User: The target is a bacterial DUF4258 domain-containing protein.

Target sequence: MRHKWLPATLAGIRELAAQRKVRFTPKALQALAALDLGLDQEDACGVLLDLAPGDLVKRRVSRKTGEWMYVFEPTVAGTVIYVKMVLRDDCVVISFHDEGGEGDESD

Starting nanobody, numbered sequentially like the target: EVQLVESGGGQVETGGSLRLSCQASGSISDLNQLAWFRQRPGKEREFVATIIKALDMTTYGSSVKGRFTISRDNAKSTVYLQMNSLKPEDTAVYYCYAQKGKVISWGQGTQVTVSS

Predicted structure:
Amino acid sequence: MRHKWLPATLAGIRELAAQRKVRFTPKALQALAALDLGLDQEDACGVLLDLAPGDLVKRRVSRKTGEWMYVFEPTVAGTVIYVKMVLRDDCVVISFHDEGGEGDESD
Amino acid sequence: EVQLVESGGGQVETGGSLRLSCQASGSISDLNQLAWFRQRPGKEREFVATIIKALDMTTYGSSVKGRFTISRDNAKSTVYLQMNSLKPEDTAVYYCYAQKGKVISWGQGTQVTVSS
């Protein structure tokens, strides 16, 4: 609603998730497992498909790569999940953890 | 927002089975997530199982995976939890959960007691 870029970005995320073109960094995969929600990487595609505009926290340019990083905080089974990703030919999930999760999330 | 009413709780012996039902006040087909939680004596409420609308996929907490099954019947606006191979540590109040967007609805809970 406030961000004209967001509808297209969400559509892109959903398209990649629907095609199962989603991968997790090793750190994000460990954090996903630690949630004890029984989600594997394929199940997390369902979380990405359900992202809504109200889940947006921010986007920032990565200092390392110059790419846009997108941060969302969807609620999954009552838990607010910090999700950070970059969009390439696939969706690369860099963070997927609860509010007390590992790693300070900066650029 | 939907109202949720659980039923089907009770007492059962170790190794037994029980099926919980959760009746919603309106359609559940549009909800993003449907779930069961439980609160064991002296413990915090914990995740048991969920259906995520996208991909119609189900996930389970590690302590119940392989023994419990969440399902739904959209025509009856009902969510189920089939609990098999029950253990004393499954004794808890079980709560139904529904989510649409940022709006979360909880049921009142139903007691399940698993005897040795």

All structures and binding effects here are model predictions, so experiments could show something different.

The first round makes the binder replacements N32T, I52L and L55V. N32 and I52 only graze the target, while L55 rests against its R20, C45, G46 and L49. Might this variant be expected to bind more poorly?

Model: Yes, poorer binding is expected. No reliable bound structure emerges, so contacts cannot show which replacement is responsible. The starting design remains the reference, the best so far.

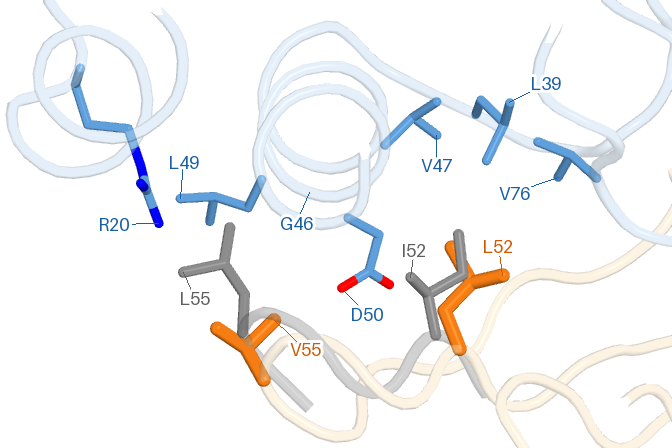
Binder L55V and I52L near target R20, G46, V47 and L49, with old side chains gray, new ones orange and target residues blue. In every panel, a dashed line is a polar contact in that particular model; only those that persist from model to model count as bonds in the text.

User: Binder T59 hydrogen-bonds to the backbone of target L37 and lies against G38 and L39. Verdict on T59V with L55T?

Model: Strongly detrimental in the prediction, with no dependable placement on the target. Valine lacks threonine's hydroxyl and cannot make that bond, though the shorter, more polar residue at 55 may also contribute.

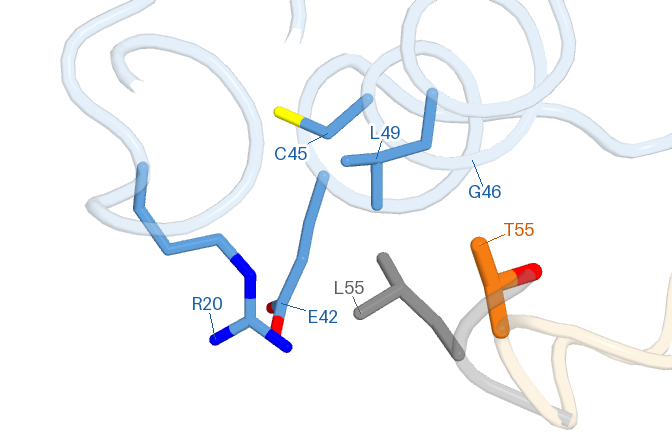
Binder L55T, overlaid on the reference pose, near target R20, C45, G46 and L49.

User: Binder Y97 contacts target A77 and G78, hydrogen-bonding to the G78 backbone. Does Y97K, with N32D and L55I, tend to improve or spoil binding?

Model: It is predicted to spoil it badly, and the pose is uncertain. Losing the aromatic ring could hurt, as could placing an aspartate near target D50.

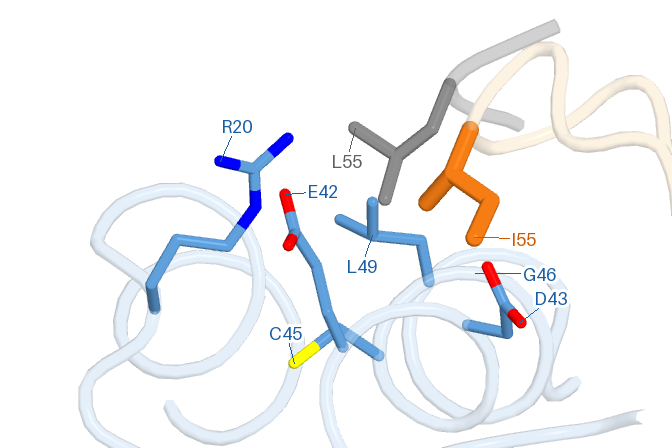
Binder L55I, overlaid on the reference pose, near target R20, C45, G46 and L49.

User: Binder N32 brushes target D50, and binder I104 brushes target T75. Is the effect of N32T, L55F and I104V on affinity positive, negative or null?

Model: Negative, as modelled. F55 and T32 keep their predecessors' partners, while V104 makes no lasting contact. The binder's backbone gains a hydrogen bond from A54 to target D50 but loses one from S62 to target D36. The bulkier ring may shift the fit.

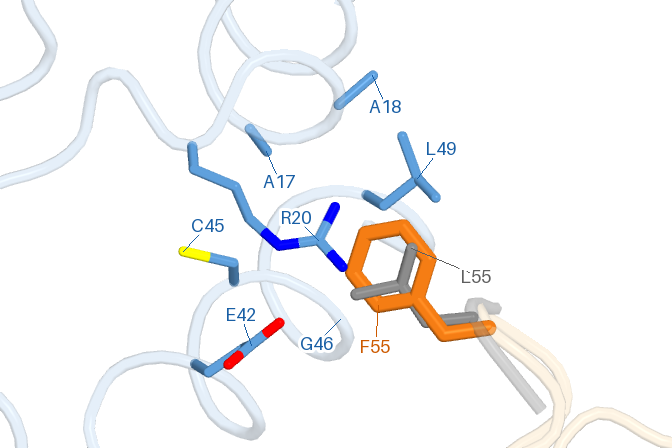
Binder L55F beside target R20, C45, G46 and L49.

User: Binder Q99 rests on target T75 and hydrogen-bonds to its backbone. In which direction do N32R, Y97F and Q99A push binding?

Model: Sharply downward, by prediction, leaving no trustworthy pose. Y97F and Q99A both remove groups that bond to the target's backbone, a plausible cause, although N32R cannot be excluded.

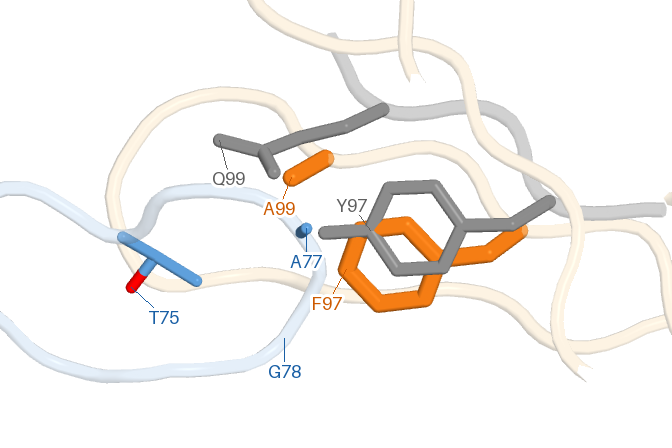
Binder Y97F and Q99A beside target T75, A77 and G78.

User: Binder D30 has no stable partner, and binder A54 sits against target G46 and L49. Might D30S, A54S and Q99N be expected to weaken binding?

Model: Yes, much poorer binding is expected. The pose is unresolved, but serine may suit that nonpolar patch less well, and asparagine may fall short of target T75.

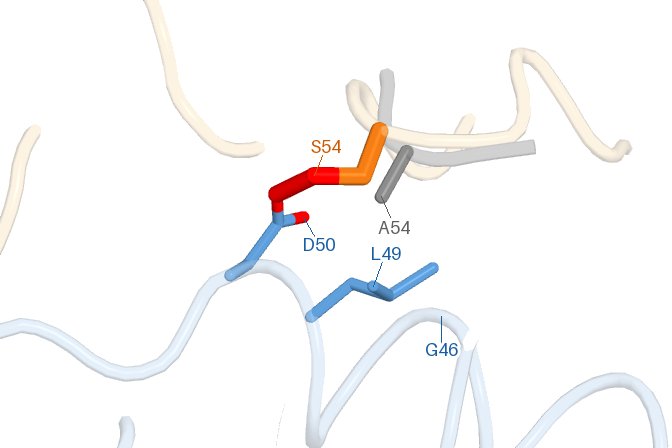
Binder A54S beside target G46, L49 and D50.

User: Verdict on N32T, T50V and K100R? Binder N32 skims target D50, while T50 and K100 make no consistent contact.

Model: Beneficial in the prediction, and this becomes the reference. T32 still only skims D50, and neither V50 nor R100 engages the target steadily, so the contacts leave the gain unexplained.

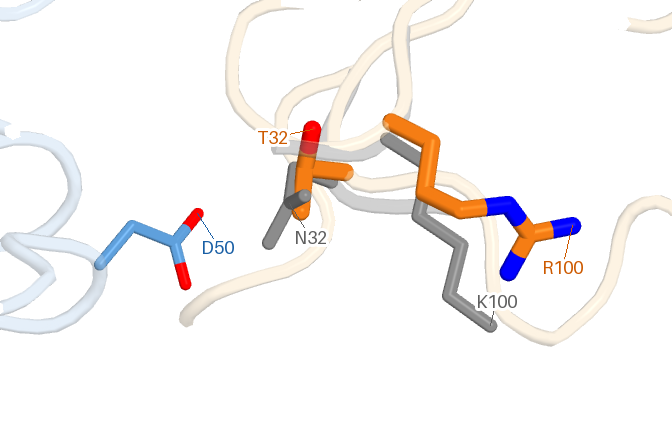
Binder N32T and K100R, shown with target D50.

User: Binder I52 lightly touches target G46, V47, D50 and V76, and binder M57 leans on target D43. Do I52L and M57R tend to improve or spoil binding?

Model: They are predicted to improve it, and both join the reference. R57 forms salt bridges with target D40 and D43 and lies against E42, while L52 stays loosely engaged. Binder V50 now meets target A77, and T59 trades a hydrogen bond to target G38 for packing against G38 and D43. Positive charge on an acidic patch is the likeliest reason, though the replacements come together.

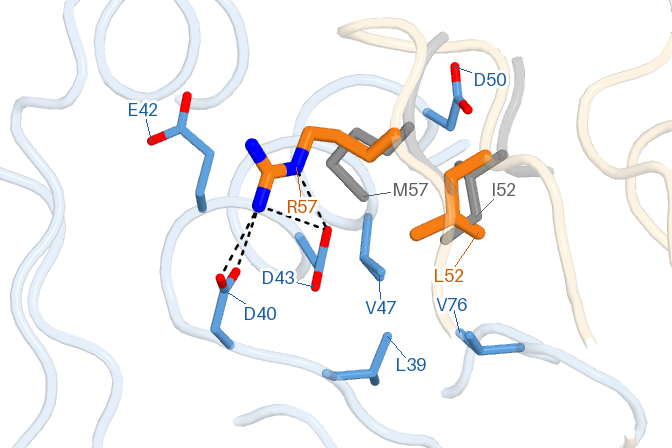
Binder M57R and I52L near target D40, E42, D43 and V47.

User: The next round makes L52F, R57M and I104Q, changing that salt-bridging arginine and two binder residues with only glancing contacts. Is the effect positive, negative or null?

Model: Negative, as computed. F52 settles against target L39, V47 and V76, and Q104 stays peripheral. M57 touches target D43 and G46 without salt bridges, and binder L55 loses much of its packing. These losses probably outweigh the ring's added contact.

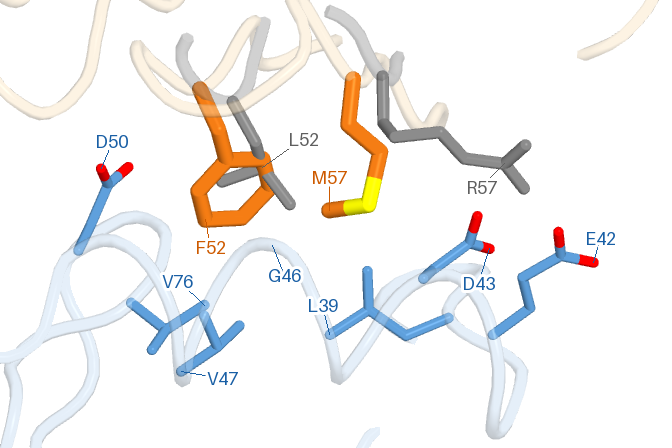
Binder R57M and L52F near target L39, D43, V47 and V76.

User: In which direction do L52I, T59W and Y97F push binding? L52 sits loosely, while T59 and Y97 bond to the target's backbone at L37 and G78.

Model: Steeply downward in the model, with no reliable pose. Both bonding hydroxyls disappear, and tryptophan may be too large for threonine's place.

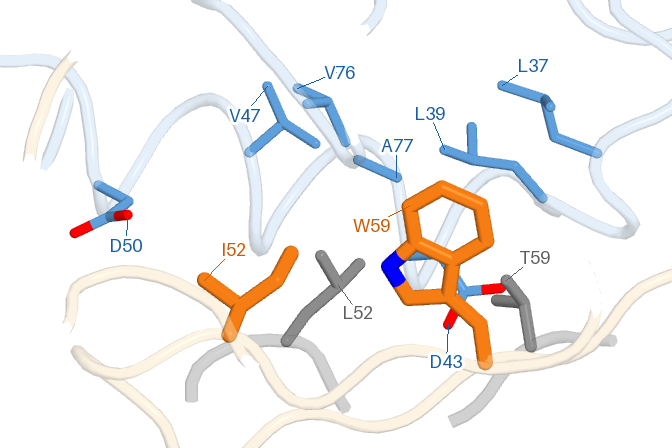
Binder T59W and L52I near target L37, L39, D43 and V47.

User: Binder K102 forms a salt bridge with target D55 and bonds to the E73 backbone. Might K102L with R57Y be expected to bind more poorly?

Model: Yes, far poorer binding is expected, and no convincing complex forms. Both replacements remove positive charges paired with target aspartates, which probably explains the loss.

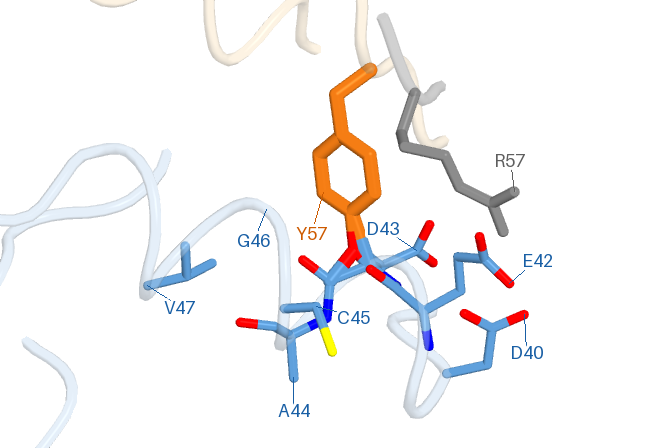
Binder R57Y beside target D40, E42 and D43.

User: Binder Q33 hydrogen-bonds to the backbone of target T75 and A77 and touches V76. Verdict on Q33E, L52F and R57M?

Model: Strongly detrimental, by prediction. E33 keeps the A77 bond but loses the one to T75, while F52 and M57 repeat their earlier contacts. That pair fares less badly alongside I104Q, which casts suspicion on Q33E: charged glutamate cannot donate a hydrogen bond as glutamine does.

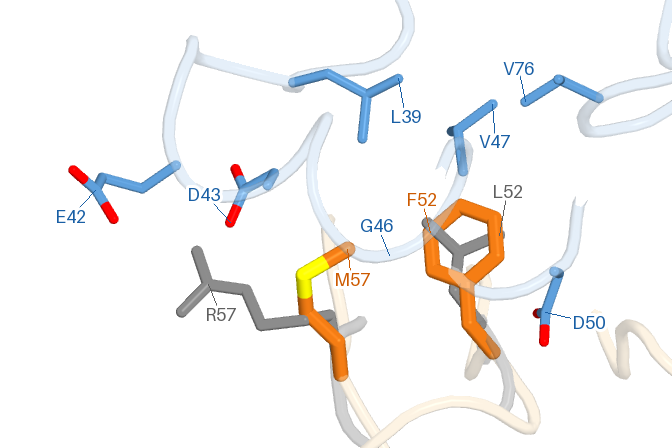
Binder R57M and L52F near target L39, D43, G46 and V76.

User: Binder R57 and T59 both contact target D43. Do R57W and T59D tend to improve or spoil binding?

Model: They are expected to spoil it severely. The pose is uncertain, but removing a positive charge and adding a negative one probably repels this acidic surface.

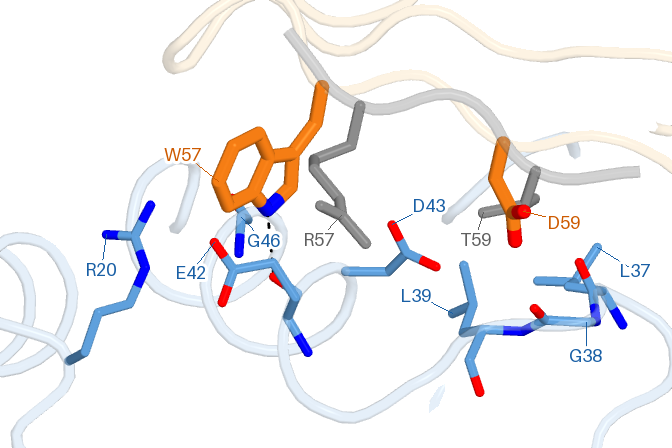
Binder R57W and T59D near target L37, G38, E42 and D43.

User: Binder K53 grazes target D50, while T59 and Y97 each combine packing with a bond to the target's backbone. Is the effect of K53I, T59S and Y97W positive, negative or null?

Model: Negative, as modelled. I53 has no steady partner. S59 bonds to the backbone of target L37 and G38 but loses threonine's packing, and W97 touches target A77 without the G78 bond. Binder A54, R57 and K102 also shed contacts, suggesting a looser fit overall.

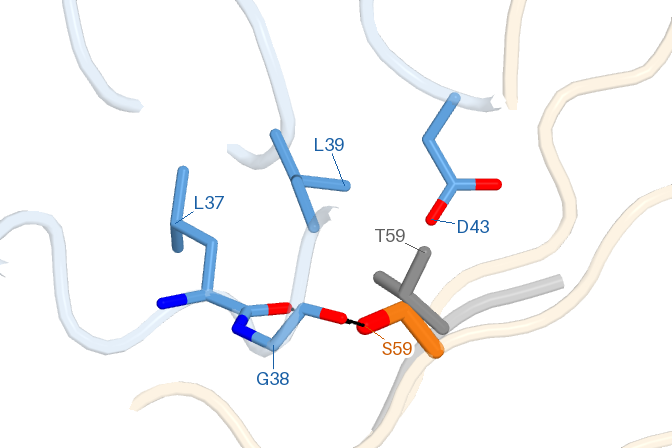
Binder T59S beside target L37, G38, L39 and D43.

User: In which direction do R57K and T59V push binding? R57 bridges target D40 and D43, and T59 bonds to target L37.

Model: Far downward, by prediction. K57 keeps only the D43 salt bridge, V59 lies against target G38 and L39 without the hydrogen bond, and binder Q33 loses touch with target V76. Similar charge and shape seem insufficient to stand in for arginine's broad tip and threonine's hydroxyl.

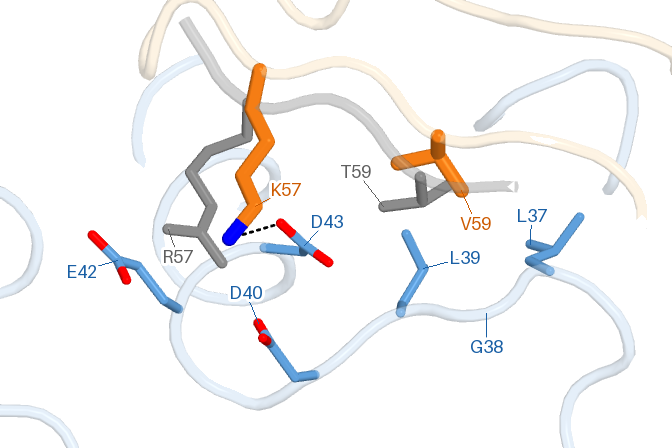
Binder T59V and R57K near target L37, G38, D40 and D43.

User: Binder L52 skims target L39, D43, V47 and V76, binder L55 covers target R20, C45, G46 and L49, and binder G101 has no lasting contact. Might L52I, L55V and G101T be expected to weaken binding?

Model: No, this variant is predicted to bind better and becomes the reference. I52 fits against target D43 and G46, V55 keeps only G46, and T101 reaches target A52. The new packing may outweigh what position 55 gives up. L55V also appears in the losing first round, so its value may depend on its neighbours.

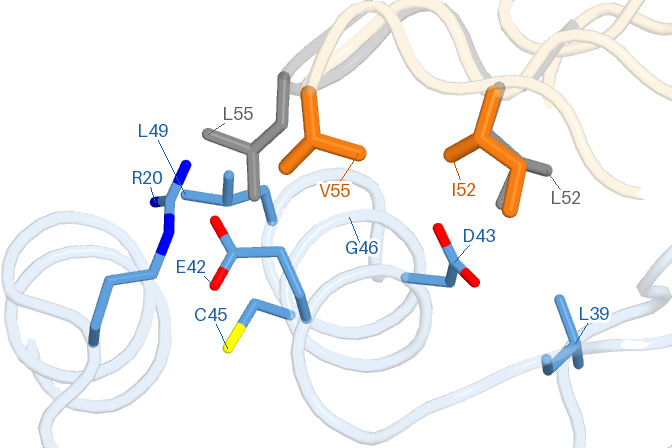
Binder L55V and L52I near target R20, D43, G46 and L49.

User: Which design is best overall?

Model: The current reference: EVQLVESGGGQVETGGSLRLSCQASGSISDLTQLAWFRQRPGKEREFVAVIIKAVDRTTYGSSVKGRFTISRDNAKSTVYLQMNSLKPEDTAVYYCYAQRTKVISWGQGTQVTVSS

It carries N32T, T50V, L55V, M57R, K100R and G101T, with isoleucine restored at 52. Its interface is confidently modelled, and its predicted binding is far better than the starting design's.

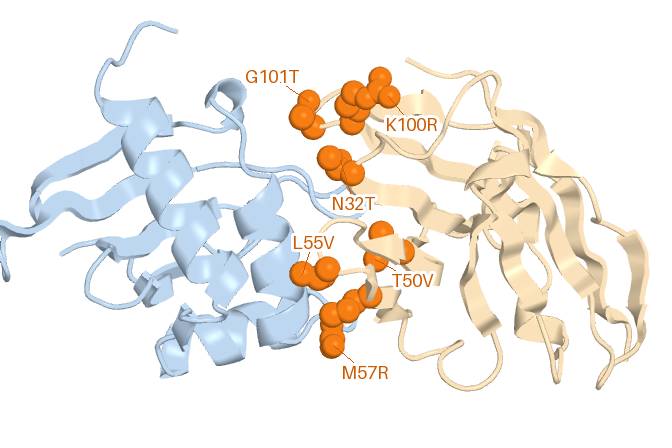
The final complex, with the target pale blue, the binder pale orange and side chains that differ from the start as orange spheres.

User: What does this target want from a binder?

Model: The predictions favor positive charges facing its acidic residues: binder R57 at target D40 and D43, and binder K102 at target D55. They also favor hydrogen bonds to its loop backbones, from the binder's Q33 and Q99 amides and its T59 and Y97 hydroxyls.

Compact nonpolar side chains at binder 52, 54 and 55 suit the helix around target G46, while binder F37, F47 and V50 surround target A77.

The predictions disfavor losing those charges or bonding groups, adding acidic residues at the interface, and putting large rings at binder 52, 55, 57 or 59. Since every round combines replacements, each single-position preference remains an inference.